Side-chain recognition between a nanobody and a nucleotidyltransferase family protein

The target was a nucleotidyltransferase family protein from Propionibacteriaceae.

Target sequence: MDATLLADIDRRAAIEATSRSSVIRAALQAYLAGAPRGVLKISADSLRRIAEIGDRYGLASLEVFGSVAAGTATPASDVDLLYELRPGRRLGWEIEDLTAELAEVFGRPVDLVARTALHPRLKDAVLNQAQAIYAT

Starting nanobody, numbered sequentially along the chain: EVQLVESGGGLVQPGGSLRLSCAASGGTRRSRTMGWFRQAPGKEREFVAAILVRRGIAAYADSVKGRFTISADNSKNTAYLQMNSLKPEDTAVYYCAKYDPLGEEDWGQGTLVTVSS

This is the structural model for those sequences.
Amino acid sequence: MDATLLADIDRRAAIEATSRSSVIRAALQAYLAGAPRGVLKISADSLRRIAEIGDRYGLASLEVFGSVAAGTATPASDVDLLYELRPGRRLGWEIEDLTAELAEVFGRPVDLVARTALHPRLKDAVLNQAQAIYAT
Amino acid sequence: EVQLVESGGGLVQPGGSLRLSCAASGGTRRSRTMGWFRQAPGKEREFVAAILVRRGIAAYADSVKGRFTISADNSKNTAYLQMNSLKPEDTAVYYCAKYDPLGEEDWGQGTLVTVSS
Repeated sequence: MDATLLADIDRRAAIEATSRSSVIRAALQAYLAGAPRGVLKISADSLRRIAEIGDRYGLASLEVFGSVAAGTATPASDVDLLYELRPGRRLGWEIEDLTAELAEVFGRPVDLVARTALHPRLKDAVLNQAQAIYAT
Repeated sequence: EVQLVESGGGLVQPGGSLRLSCAASGGTRRSRTMGWFRQAPGKEREFVAAILVRRGIAAYADSVKGRFTISADNSKNTAYLQMNSLKPEDTAVYYCAKYDPLGEEDWGQGTLVTVSS
């Protein structure tokens, strides 16, 4: 652990009138809990429904990103989803049905983005906080 | 049926600025991603910048980072490219591209930017 990080931790500990180890423990606990903070709580039934939808539409992957993945979503926020199709699969107008079925599972509007629409430089920024919810 | 119209190109001196606009009309689906590409004479088309319209997440080619800024107005289905500190090597035809929810791309006809003293 580098000296700059340790100094920042010690400064925080002094401000909070606690120990270095308590600040580290709290940070690790927040980090571990924070992983779920950006993720919708998705029940086993919902994941099963997503898998059935993904299989039926020929998805290779589906990932949550944006404010939901980052933990900044509001009740009015759309669920941003990044999708990829299996080789040879095309959707056309079926994307409207896919969007509607996913919206039913999440109980809120869904916004679909094709993975192929992301330039590699843009993809890096998006995937930094993305979470897989379906994969083959 | 989707129409992309670039505007804002022209002749400018080195160190100058231009702002490009790309207005999308027609079609049935709003853009998810919009971007700018350029092609200098005798060279391959190269990436300049892209933006994820709803989220505002942007990315840039190394050669323009810090000088160019992409932005978008989702309500007008329009992207902008602010080009500052222009150099002669920025001389090119600039093309706008948009991508719909299916990942299908549409291109504009291009607008010429010339940076010359």

All structures and effects on binding described here came from computational modelling and scoring of the interface, and none was measured.

The first mutation, Y99W, enlarged a CDR3 aromatic residue that rested against the target's Ala117. Predicted binding was stronger, and the mutant became the parent sequence. Trp99 kept that contact, while the nanobody's Phe37 gained one with target His119. The larger ring may have adjusted how the two surfaces met.

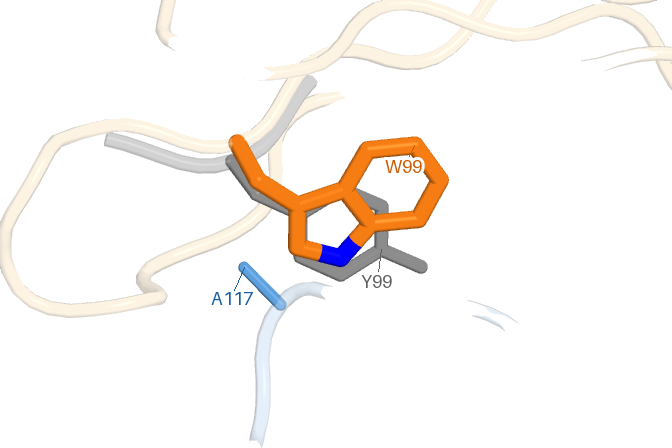
Y99W beside target Ala117, with the old side chain in gray, the new one in orange and the target in blue. In every panel, a dashed line is a polar contact in that particular model; the description keeps to bonds found in a majority of the models.

W99M exchanged the indole lying on target Ala117 for a flexible thioether chain. The mutant scored far below the parent sequence and was dropped. No reliable binding mode emerged, which suggested that hydrophobicity alone was insufficient here.

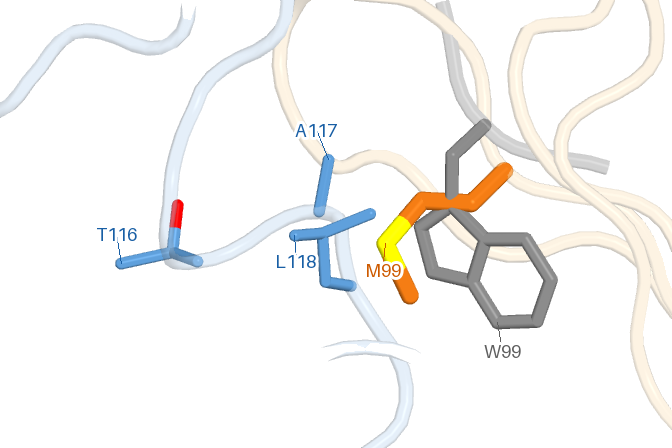
W99M with target Thr116, Ala117 and Leu118.

W99V put a short, branched residue at the same contact with target Ala117. Predicted binding was much weaker, so Trp99 stayed. The complex could not be modelled with confidence; valine probably lacked the reach and flat face of an aromatic ring.

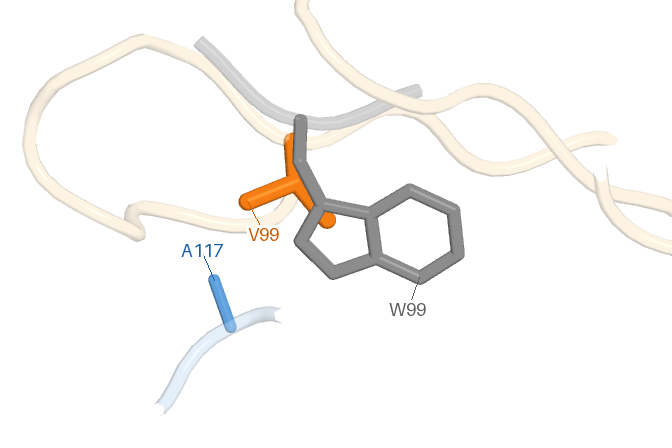
W99V next to target Ala117.

R29S/W99Y shortened CDR1 Arg29, which only grazed target Gly92, Trp93 and Ile95, and restored tyrosine opposite target Ala117. The pair scored far below the parent sequence and was discarded. Its placement on the target was uncertain. Since it differed from the starting nanobody only at position 29, the serine probably contributed, although arginine's faint contacts did not explain why.

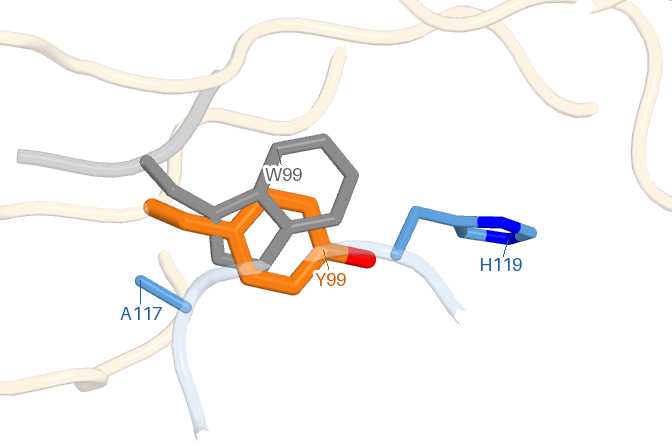
The W99Y mutation of the pair, with target Ala117 and His119.

R32K altered a CDR1 arginine that lay against target Asp111 and Val113, forming a salt bridge to the former and a hydrogen bond to the backbone of target Leu112. The modelled interface improved, and the mutation was carried forward. Lys32 retained only the salt bridge. Elsewhere, nanobody Thr33 gained a hydrogen bond to the backbone of target Ala117, and nanobody Leu52 lost contact with target Val126. A slimmer cation may have let the loop settle differently while preserving the charge pair.

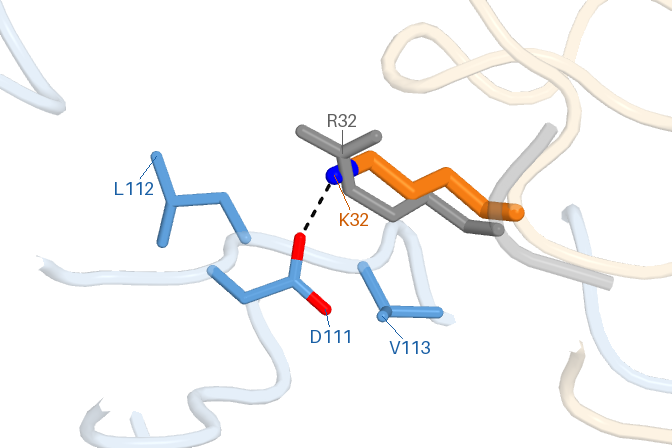
R32K with target Asp111, Leu112 and Val113.

A50N/G103L enlarged two small residues: CDR2 Ala50, which brushed target Leu122, and CDR3 Gly103, in marginal contact with target Ala114, Thr116 and Ala117. The combination was expected to reduce affinity sharply and was not kept. It gave no dependable model of the complex. Crowding at either site or lost backbone freedom at the glycine was plausible, but the effects could not be separated.

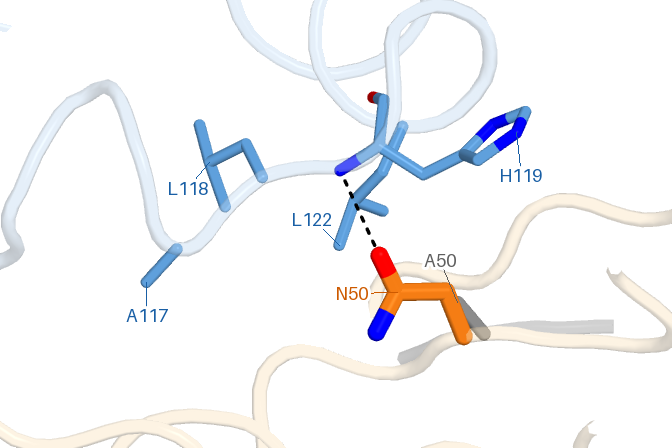
A50N with target Ala117, Leu118, His119 and Leu122.

In CDR2, L52R replaced a leucine nestled against target Phe65 and Val113. The modelled interaction became far weaker, and leucine was retained. The mutant found no convincing orientation, probably because a long, charged side chain was ill suited to this nonpolar patch.

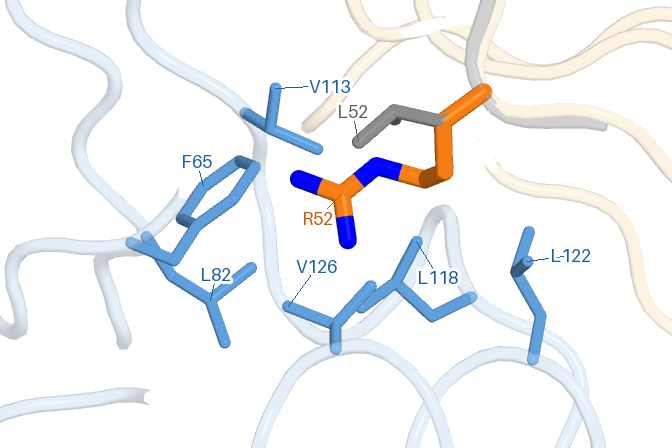
L52R superimposed on the parent's pose, with target Phe65, Leu82, Val113, Leu118, Leu122 and Val126.

R55G/I57V trimmed two CDR2 residues. Arg55 had touched target Gly66 and formed a salt bridge with target Asp80, while Ile57 had leaned on target Val126. This mutant scored far below the parent sequence and was set aside. No trustworthy complex was obtained. The missing charge, a looser loop or reduced nonpolar contact could each have contributed.

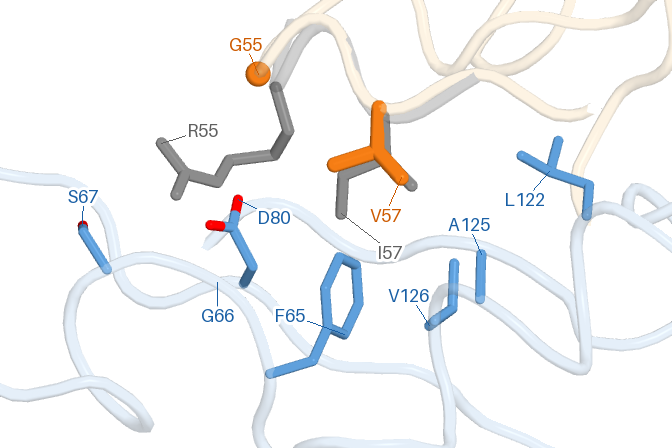
R55G/I57V overlaid on the parent's pose, with target residues including Gly66, Asp80 and Val126.

R29Y/T33V changed CDR1 at Arg29, still only skimming target Gly92, Trp93 and Ile95, and at Thr33, hydrogen-bonded to the backbone of target Ala117. The pair was expected to enhance affinity, and both mutations entered the parent sequence. Tyr29 lay against target Ile95 and Glu96 and made a hydrogen bond to the glutamate. Val33 traded threonine's hydrogen bond for packing against target Ala117 and Leu122. Closer packing at both sites was a likely reason, though neither mutation was tested alone.

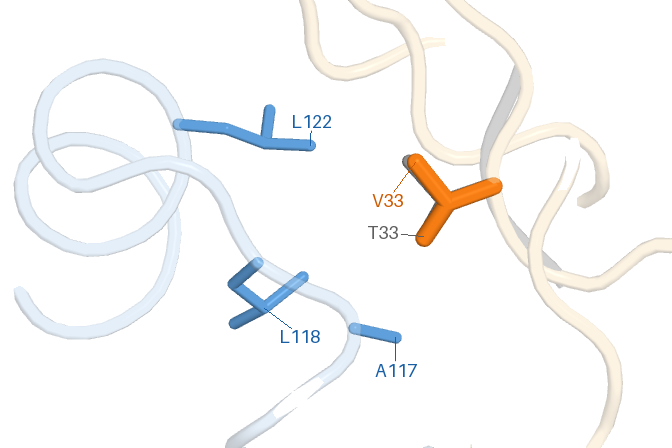
T33V with target Ala117, Leu118 and Leu122.

E104D shortened a CDR3 acidic residue that had no persistent contact with the target. Predicted binding was essentially unchanged, and Glu104 remained. Aspartate likewise found no lasting partner, consistent with a peripheral position.

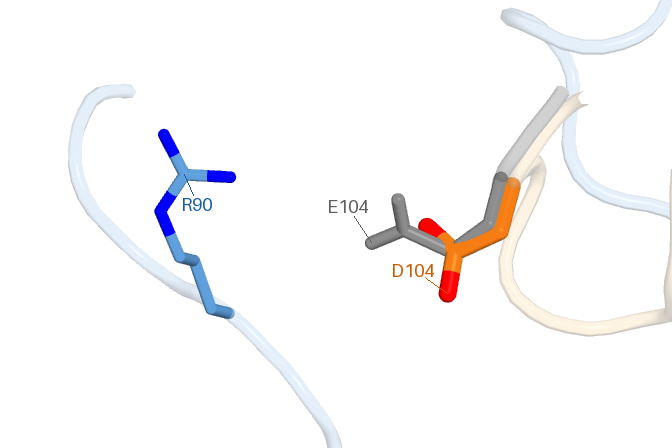
E104D and target Arg90.

A58T added bulk and a hydroxyl group to a CDR2 residue at the fringe of target Leu122 and Ala125. The mutant scored about level with the parent sequence and was not adopted. Thr58 touched the same residues just as lightly. A salt bridge appeared between nanobody Glu104 and target Arg90, without evident net benefit.

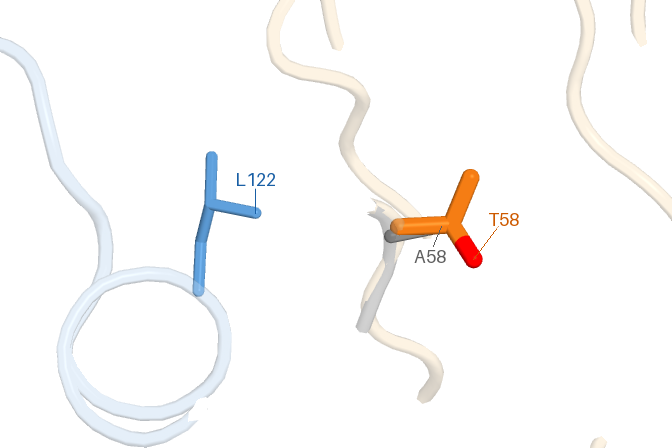
A58T near target Leu122.

L102Y introduced an aromatic ring where a CDR3 leucine met target Gly92 and Ile95. The modelled interface deteriorated markedly, so Leu102 stayed. Tyr102 kept both contacts, reached target Leu91 and hydrogen-bonded to the Gly92 backbone, but nanobody Tyr29 lost its hold on target Ile95 and Glu96. The two tyrosines apparently competed for one stretch of surface.

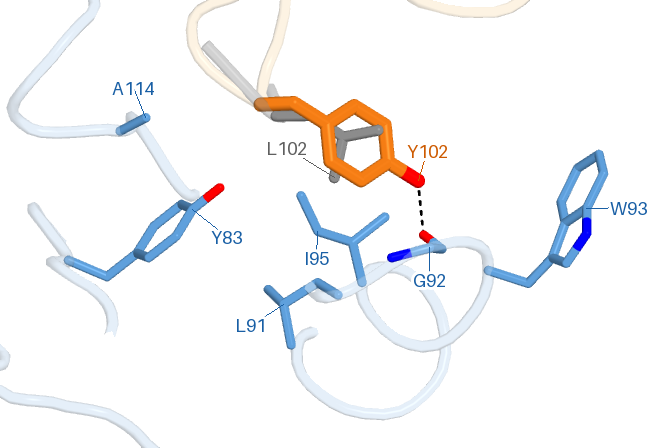
L102Y with target Tyr83, Leu91, Gly92, Trp93, Ile95 and Ala114.

W99K substituted a cation for the tryptophan resting on target Ala117. Predicted binding was far weaker, and the mutation was rejected. Lys99 still touched Ala117 and added a hydrogen bond to the backbone of target Thr116, while nanobody Tyr29 lost its hydrogen bond to target Glu96. As with methionine and valine, the absence of an aromatic ring seemed costly.

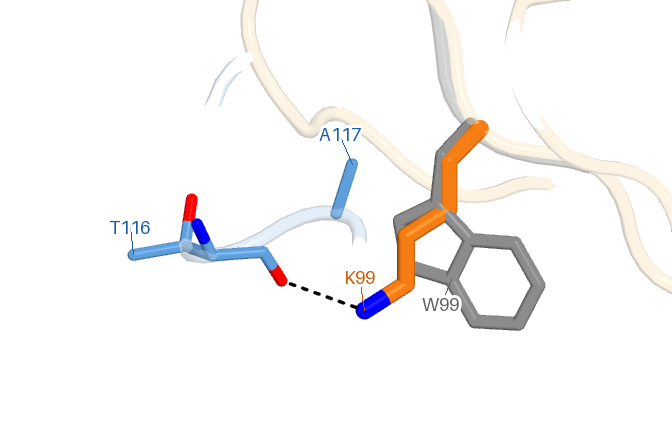
W99K with target Thr116 and Ala117.

K32L removed the charge from a CDR1 lysine that paired with target Asp111 and by now also touched target Val113. The mutant scored far below the parent sequence, which kept its lysine. Leu32 held only the Val113 contact, and nanobody Arg30 took over the salt bridge. Meanwhile, nanobody Tyr29 parted from target Glu96, and nanobody Ile57 from target Ala125. Satisfying Asp111 from another position may have disturbed the wider fit.

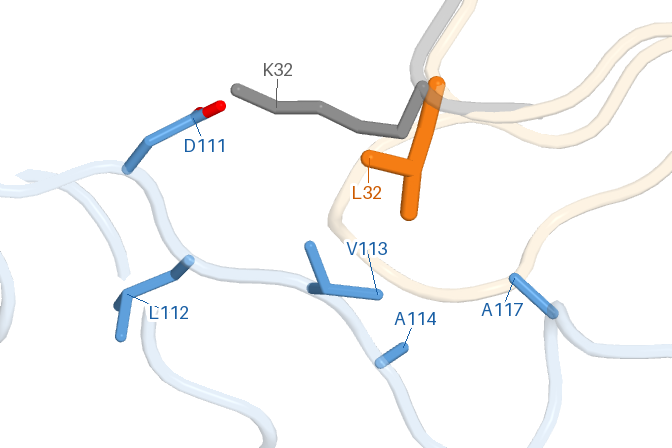
K32L with target Asp111, Leu112, Val113, Ala114 and Ala117.

I57K placed lysine where a CDR2 isoleucine covered target Ala125 and Val126. The modelled interaction got weaker, and Ile57 was retained. Lys57 contacted only Ala125, suggesting that a branched hydrocarbon better matched this nonpolar helical surface.

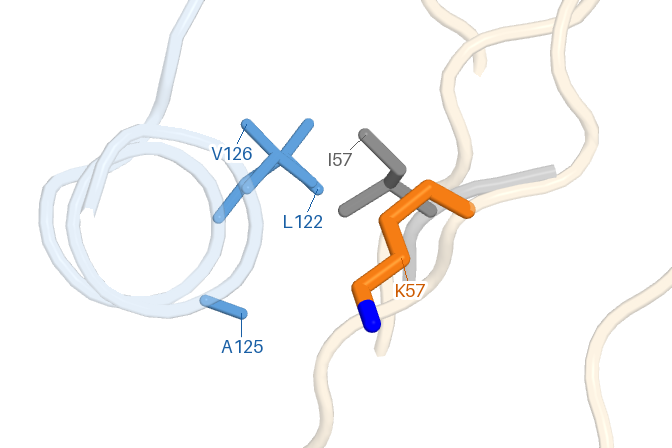
I57K with target Leu122, Ala125 and Val126.

R54W replaced the CDR2 arginine that formed salt bridges with target Asp78 and Asp111. The change was expected to reduce affinity and was not carried forward. Trp54 lay against target Asp111 and Val113 and hydrogen-bonded to target Asp80. Nanobody Pro101 gained a main-chain hydrogen bond with target Ala114, and nanobody Lys65 no longer sat near the like charge of target Arg121. These gains apparently did not repay the loss of both salt bridges and of nanobody Ile57's contacts with target Ala125 and Val126.

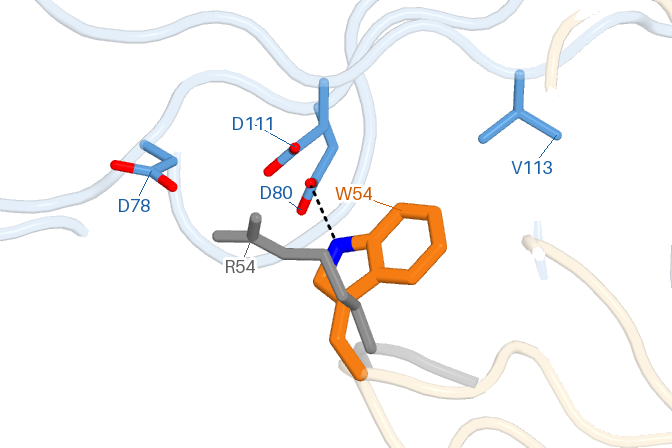
R54W with target Asp78, Asp80, Asp111 and Val113.

W99Y, now made alone, exchanged the tryptophan on target Ala117 for the original tyrosine. Predicted binding was about the same, and the parent sequence stood. Tyr99 preserved the contact. Either ring appeared adequate in this background, so tryptophan's earlier advantage probably depended on the surrounding residues.

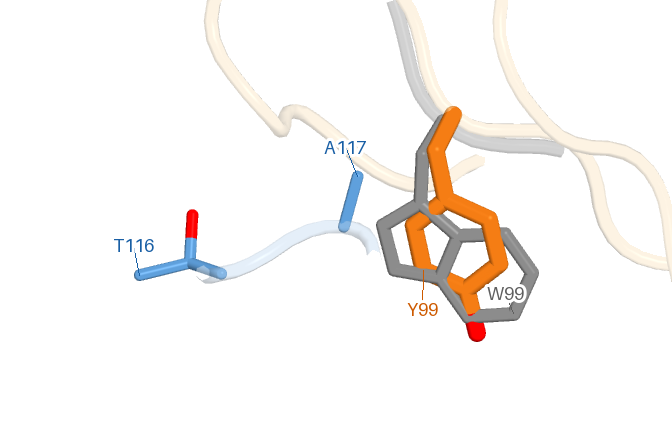
W99Y with target Thr116 and Ala117.

The best design overall was R29Y/R32K/T33V/Y99W. It scored far above the starting nanobody, and its interface was predicted with confidence.

Final sequence: EVQLVESGGGLVQPGGSLRLSCAASGGTYRSKVMGWFRQAPGKEREFVAAILVRRGIAAYADSVKGRFTISADNSKNTAYLQMNSLKPEDTAVYYCAKWDPLGEEDWGQGTLVTVSS

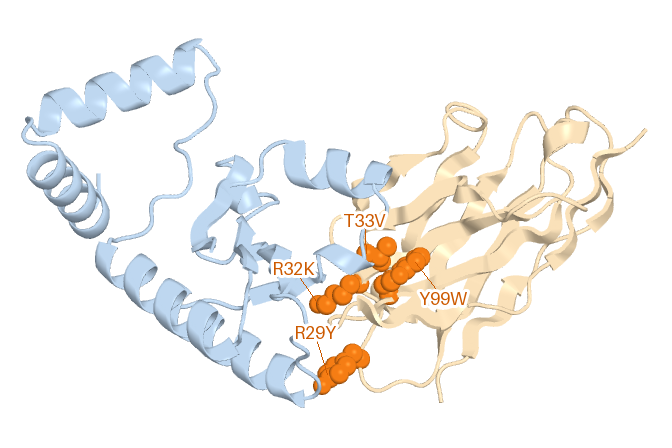
The final complex, with the target in pale blue, the nanobody in pale orange and the side chains that differ from the start as orange spheres.

The predictions favored a binder that met the target's acidic residues with cations: Lys32 at Asp111, Arg54 at Asp78 and Asp111, and, on the evidence of a double mutant, Arg55 at Asp80. They favored aliphatic side chains on the target's nonpolar patches, with Leu52 on Phe65 and Val113, Ile57 on Ala125 and Val126, and Leu102 on Gly92 and Ile95. Position 99 called for tryptophan or tyrosine over target Ala117. Tyr29 and Val33 were favored as a pair, the first on target Ile95 and Glu96 and the second on target Ala117 and Leu122. The nanobody's framework contacts with target His119 and Arg121 persisted but were not tested by mutation.

The models disfavored nonaromatic residues at binder position 99, positive charge at 52 or 57, loss of charge at 32 or 54, tyrosine at 102 alongside Tyr29, and joint enlargement of Ala50 and Gly103. New hydrogen bonds brought no predicted benefit when they came at the cost of those salt bridges or of Tyr29's contacts.